A tryptophan, flanked by two cysteines and several aromatic rings, marks the site addressed here on peptide methionine sulfoxide reductase B3 from Arabidopsis thaliana. All structures and effects on binding described below are inferred by computation, and none has been observed experimentally.

Target sequence: DSICLSSGVASTVAMAAPGSVQKGDEEWRAILSPEQFRILRQKGTEYPGTGEYVNFDKEGVYGCVGCNAPLYKSTTKFNAGCGWPAFFEGIPGAITRTTDPDGRRIEINCATCGGHLGHVFKGEGFATPTDERHCVNSVSLKFTPAASSL

Starting minibinder, 93 residues: SPKKLEVTLKDGYIVFITKEKSDFNPNEENYVVYFKPEDPNKLQGFAVRIIDGKLRVMPTPGMEPPPGVDADEVAKEIFENEEIKKRIKEIFQ

The two are predicted to dock like this:
Amino acid sequence: DSICLSSGVASTVAMAAPGSVQKGDEEWRAILSPEQFRILRQKGTEYPGTGEYVNFDKEGVYGCVGCNAPLYKSTTKFNAGCGWPAFFEGIPGAITRTTDPDGRRIEINCATCGGHLGHVFKGEGFATPTDERHCVNSVSLKFTPAASSL
Amino acid sequence: SPKKLEVTLKDGYIVFITKEKSDFNPNEENYVVYFKPEDPNKLQGFAVRIIDGKLRVMPTPGMEPPPGVDADEVAKEIFENEEIKKRIKEIFQ
Repeated sequence: DSICLSSGVASTVAMAAPGSVQKGDEEWRAILSPEQFRILRQKGTEYPGTGEYVNFDKEGVYGCVGCNAPLYKSTTKFNAGCGWPAFFEGIPGAITRTTDPDGRRIEINCATCGGHLGHVFKGEGFATPTDERHCVNSVSLKFTPAASSL
Repeated sequence: SPKKLEVTLKDGYIVFITKEKSDFNPNEENYVVYFKPEDPNKLQGFAVRIIDGKLRVMPTPGMEPPPGVDADEVAKEIFENEEIKKRIKEIFQ
């Protein structure tokens, strides 16, 4: 497994092992805003069209707002018209998937800390390299710009 | 806040419609339709793609239509209604 991503520095990105960041709810509340906690830890959802990154187009990396693990490169972001940031591919090893209890949707989580990101959908025919739309809450993400975009 | 249009459906539900950006076809239109929430922590709704006049309902990460509501029928009621289409054009230009 890899350890970390550092934006603006030419370095090898390392990913932390799955589940390697574990904190209790009070520890998470100490570092997350109430809205970040509600979404990242309690599986909430932001209102459509309101998220910081819905129409955001800068080059860089989107990390987990809770543990800073890199999750998505800006090069995989596209505007799907769904009211949330959408990505067609996660950084390898960064995202885990869990079928919702009702069996209809697939939740996606930060592999490192288990934080709730949103859901992934397939088979929609977007003109992207994959058959997937990772539809992610902006509040779960923290953007780090690429050095060249500074 | 983003612009939104409020519409009362035939069955009495009140919905909000917002227009969303898409990267693909300049003739593609994208909207989110969400129901006026009775519980602000339980959003209900769906997204709609319109390509060359053809409607396609899309799932969203945190919303589903209310139980018993057919999203395809609601989308038709909204996006095939000439008066509502005129209001949409006026608001979202």

At the outset, binder residues 58 to 64 run across target Cys82, Trp84 and Cys135, while binder residues 20 to 24 follow the loop around target Asn79. Each round changes the baseline, the best binder so far.

## Round 1

F24V shrinks a binder ring lying against target Phe78 and Phe126, and P61H replaces a proline on target Trp84 and Cys135. Essentially no effect on affinity is expected, and the baseline stands. Val24 loses target Ala127, while His61 gains hydrogen bonds to target Trp84 and Asn137, so loss and gain may cancel.

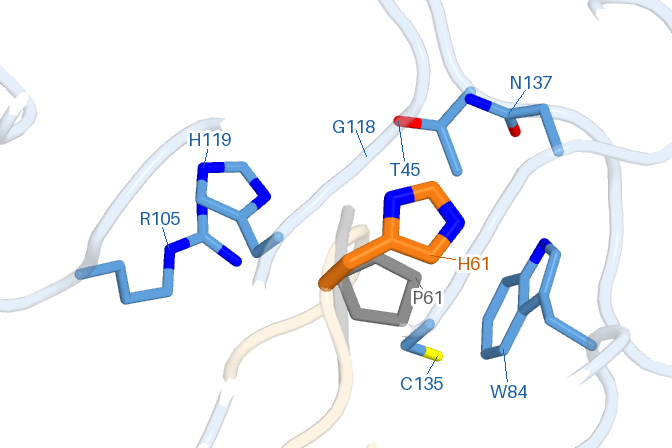
P61H near Trp84, Cys135 and Asn137, with the old side chain gray, the new one orange and target residues blue. Throughout, dashed lines are the polar contacts of just the one model drawn; only those that persist from model to model count as bonds in the text.

## Round 2

T18I, L43I and P65V alter three binder residues, of which only Leu43 steadily touches the target, at Tyr47. This variant is predicted to bind more tightly and becomes the baseline. Both isoleucines reach target Pro48, while Val65 finds no partner. Added nonpolar packing around the proline ring is a plausible cause.

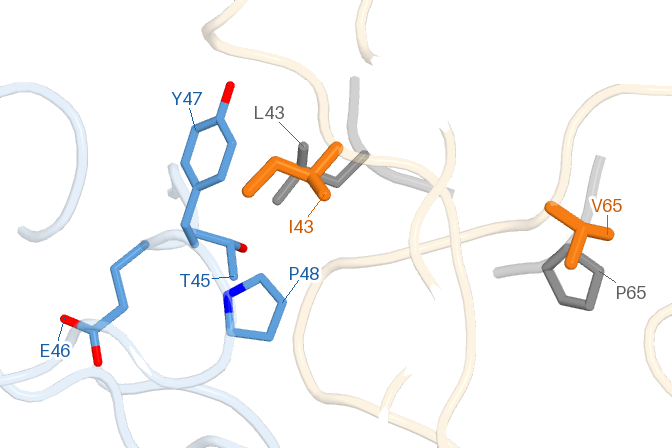
L43I and P65V, with target Tyr47 and Pro48.

## Round 3

P2L, P59G and P61A remove binder prolines that rest on target Gly49, Phe121 and Trp84, respectively. Computed affinity rises, and all three are kept. Leu2 has no steady contact, Gly59 retains a backbone hydrogen bond to target Arg133, and Ala61 adds target Val136 to Trp84 and Cys135. A more flexible loop may settle better here, though no single change can be credited.

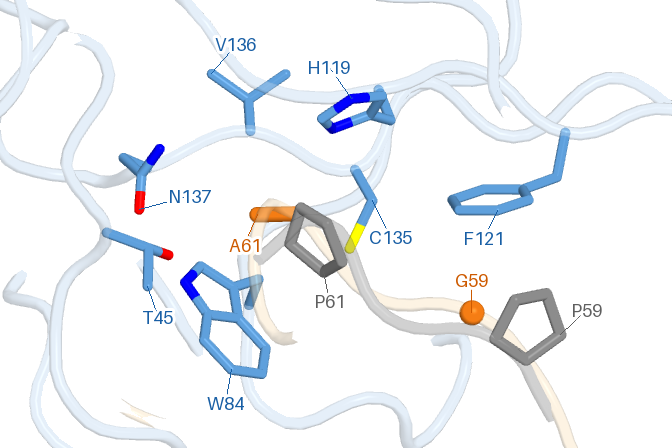
P61A and P59G beside target Trp84, Phe121, Cys135 and Val136.

## Round 4

L55K and R56K replace binder strand residues that lack lasting contacts in this baseline. The predicted effect on affinity is beneficial, and both carry forward. Lys56 only grazes target Gly123 and Glu124, and binder Glu64 now packs against target Arg105. These small differences hardly explain the gain.

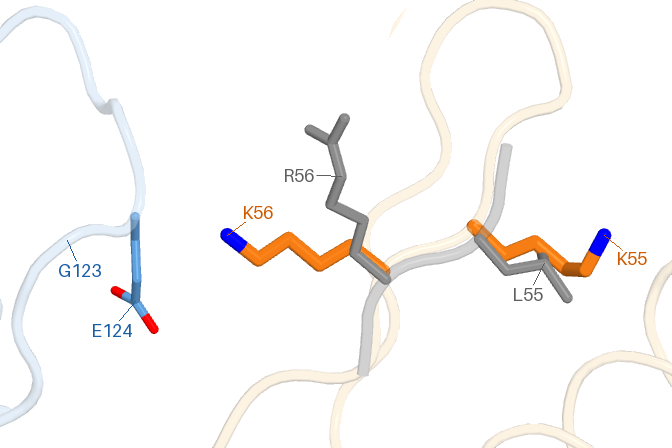
R56K and L55K, with target Gly123 and Glu124.

## Round 5

S1Q alters the binder's first residue, which brushes target Gly49, and T8K alters one outside the interface. The variant is expected to bind far less tightly and is dropped. Neither new residue contacts the target. Binder Asn41 and Arg49 lose hydrogen bonds to target Arg38 and Glu124, for no evident reason.

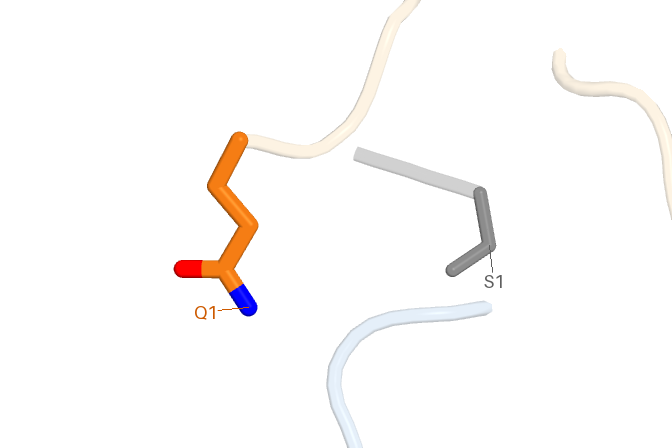
S1Q, with the old binder laid onto the new pose and no target residue nearby.

## Round 6

K36P and I91Y change a binder loop and helix at positions without steady target contact. Modelled affinity falls sharply, so neither is kept. Both remain off the target, but binder Pro40 and Asn41 lose backbone hydrogen bonds to target Tyr47 and Arg38. The new proline may distort their loop.

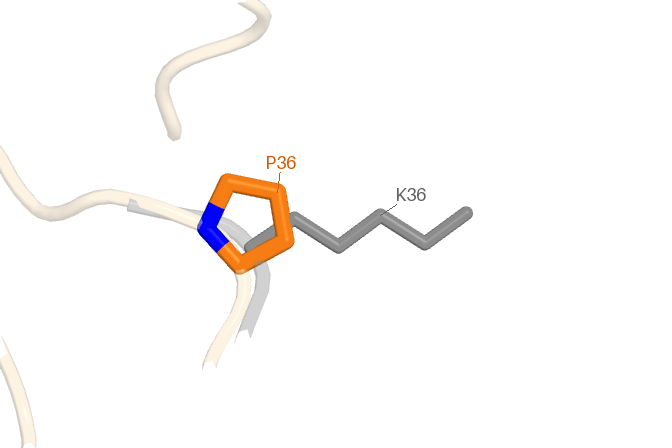
K36P, with no target residue close enough to draw.

## Round 7

K21S, N41Y and M58K affect binder residues touching, in order, target Asn79, Arg38, and the pair Cys82 and Phe126. The computed effect on affinity is detrimental, and the baseline holds. Ser21 hydrogen-bonds to Asn79 and Tyr41 keeps Arg38. Lys58, however, gives up the methionine's packing and brings a positive charge near target Arg133, which is the likeliest cost.

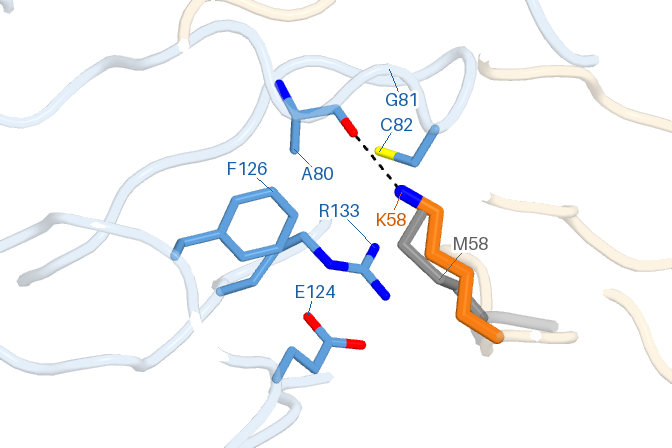
M58K among target Ala80, Cys82, Phe126 and Arg133.

## Round 8

D39E and D72E lengthen two acidic binder residues outside the interface. By prediction, the variant may well bind as tightly as the baseline, which is retained. Neither glutamate engages the target, and the conserved charge is consistent with so little difference.

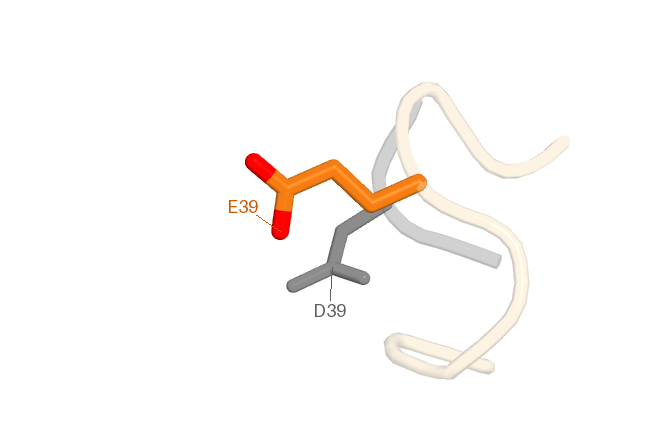
D39E, with no target residue in view.

## Round 9

D23L removes the binder carboxylate that hydrogen-bonds to target Asn79, V32Y enlarges a residue on target Pro48 and Cys82, and T60M lengthens one on target Trp84. Predicted affinity drops steeply, and all are discarded. The binder can no longer be placed reliably, so lost hydrogen bonding and crowding remain conjectures.

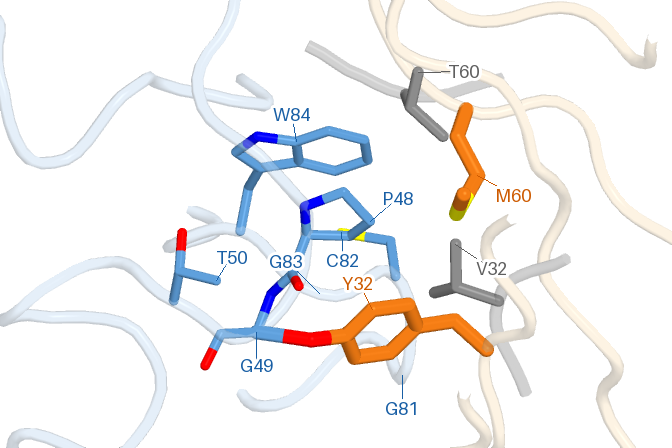
V32Y and T60M, with target Pro48, Cys82 and Trp84.

## Round 10

I43L restores leucine against target Tyr47, A61Q enlarges the alanine on target Trp84, and N81D changes a binder residue with no partner. The expected effect on affinity is strongly detrimental, and none is adopted. Gln61 hydrogen-bonds to target Asn137 but loses Val136, and binder Asn41 leaves target Arg38. Accommodating the longer side chain may disturb contacts elsewhere.

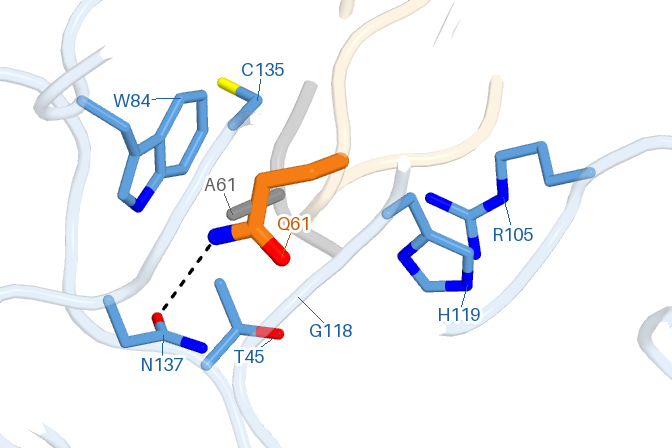
A61Q near target Trp84, His119 and Asn137.

## Round 11

P40S replaces a binder proline whose backbone bonds to target Tyr47, while T60S and A61H alter two residues on target Trp84. The variant is modelled as binding much more weakly and is set aside. Ser40 loses Tyr47 and Ser60 loses Trp84, although His61 hydrogen-bonds to target Arg133. Since histidine appears tolerated in round 1, the serines may bear much of the cost.

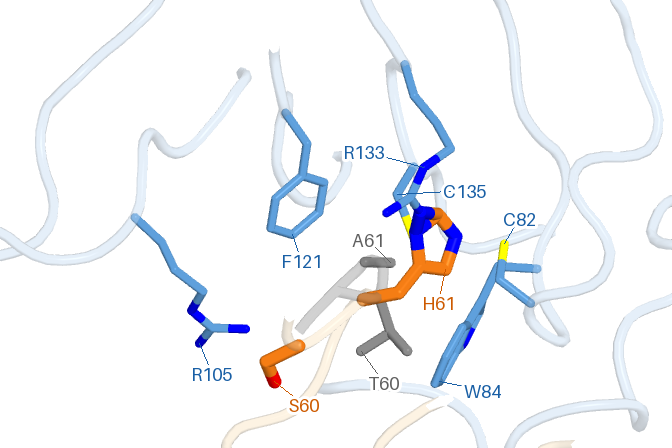
A61H and T60S near target Trp84 and Arg133, with the old binder laid onto the new pose.

## Round 12

K21S, N41T and M58I revisit the binder residues on target Asn79, Arg38, Cys82 and Phe126. Computed affinity falls greatly, leaving the baseline in place. Ser21 and Thr41 keep their partners, but Ile58 merely skims Cys82 and misses Phe126. A branched side chain may lack methionine's reach, though K21S, shared with round 7, could contribute.

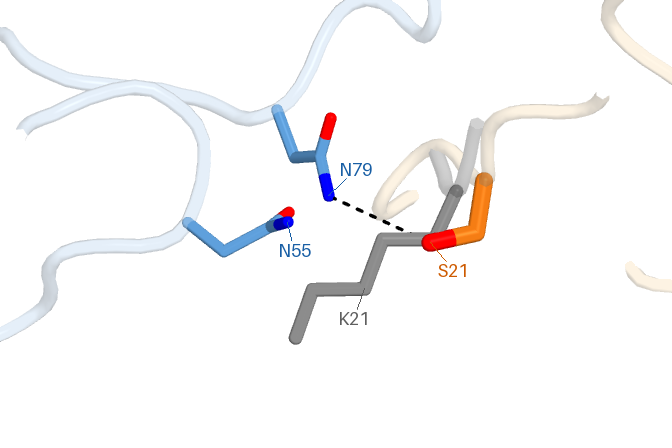
K21S beside target Asn55 and Asn79.

## Round 13

F24Y adds a hydroxyl to the binder ring on target Phe78 and Phe126, and E64Y removes a salt bridge to target Arg105. The modelled effect on affinity is unfavorable, and both are rejected. Tyr64 hydrogen-bonds to target Asp100 and His119, but Tyr24 loses steady contact altogether. The new bonds probably cannot repay the lost aromatic packing and charge pairing.

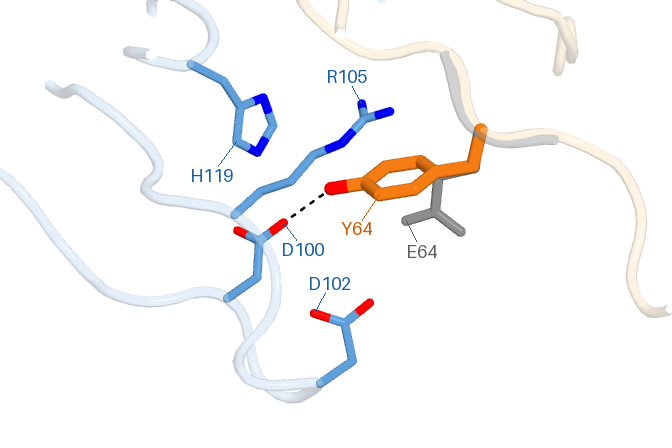
E64Y among target Asp100, Asp102, Arg105 and His119.

## Round 14

T8K and Q44S change binder residues with no lasting target contact. The variant is predicted to bind slightly more tightly and becomes the baseline. Neither new residue engages the target, leaving the gain unexplained. The result does suggest that T8K alone does not account for round 5.

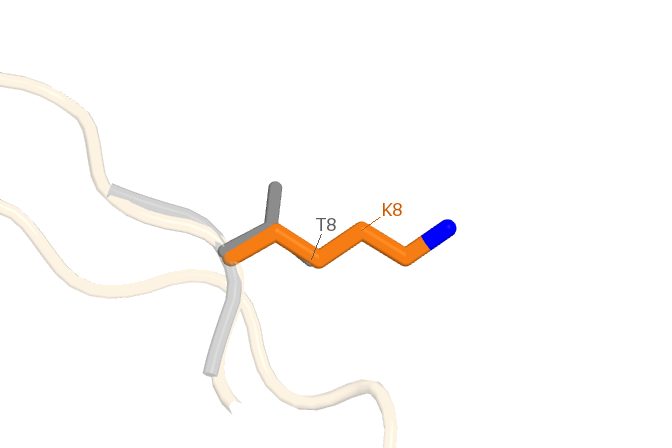
T8K, too far from the target for any of its residues to appear.

## Round 15

I43L and A61L place leucines at the binder positions facing target Tyr47 and Trp84. Expected affinity falls markedly, and neither is retained. Leu43 still meets Tyr47, whereas Leu61 trades target Cys135 and Val136 for Cys82. It may be too bulky for the alanine's niche, although I43L also accompanies the loss in round 10.

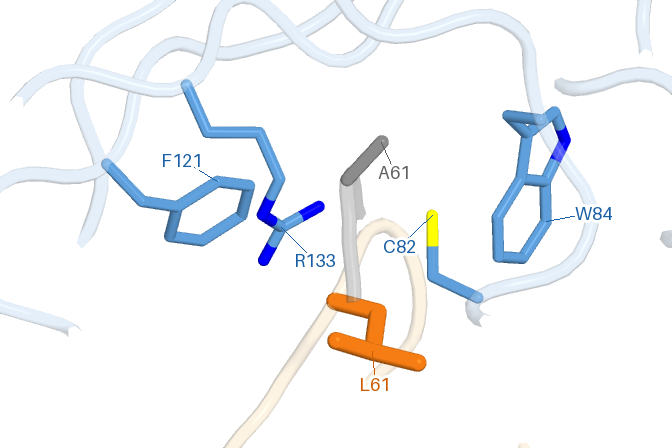
A61L near target Cys82 and Trp84, with the old binder laid onto the new pose.

## Round 16

D23T and T60Y replace the binder aspartate bonded to target Asn79 and the threonine on target Trp84. The predicted effect on affinity is severely detrimental, and the baseline stays. The binder shifts, Thr23 keeps only part of the hydrogen bonding, and Tyr60 leaves Trp84 while its backbone bonds to target Arg133. Two anchors seem to weaken together.

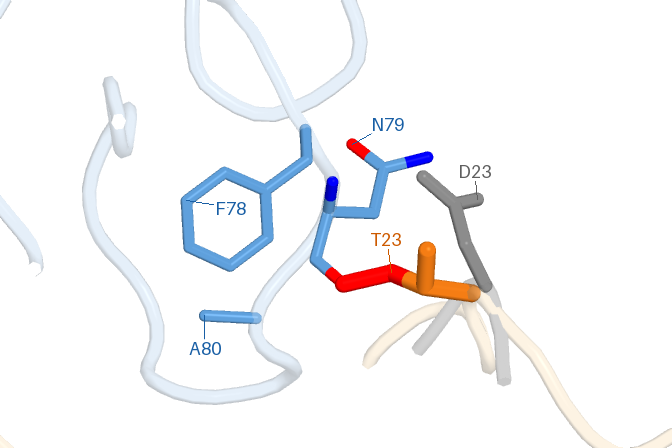
D23T beside target Phe78, Asn79 and Ala80.

## The resulting binder

The best design is that of round 14, predicted to bind far better than the start. It carries P2L, T8K, T18I, L43I, Q44S, L55K, R56K, P59G, P61A and P65V.

Final sequence: SLKKLEVKLKDGYIVFIIKEKSDFNPNEENYVVYFKPEDPNKISGFAVRIIDGKKKVMGTAGMEVPPGVDADEVAKEIFENEEIKKRIKEIFQ

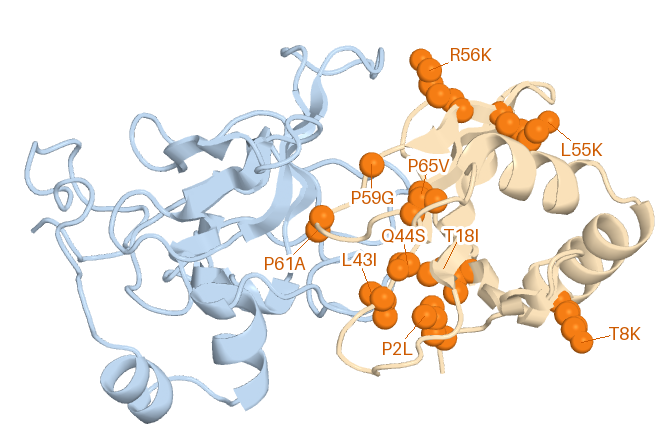
The final complex, with the target pale blue, the binder pale orange and changed side chains as orange spheres.

Because every round combines changes, preferences at single positions are tentative. The predictions favor a compact binder loop over target Trp84, with Gly59, Thr60 and Ala61. They also favor nonpolar packing on either side: binder Ile18, Val32 and Ile43 around target Tyr47 and Pro48, a flexible Met58 on target Cys82 and Phe126, and Phe24 against target Phe78 and Phe126. Two binder carboxylates supply polar anchors, Asp23 at target Asn79 and Glu64 at target Arg105.

The predictions disfavor variants that enlarge binder Thr60 or Ala61, put charge or branching at position 58, replace Asp23, or loosen the loop around Pro40 and Asn41. An extra hydrogen bond does not appear to compensate when these contacts are disturbed.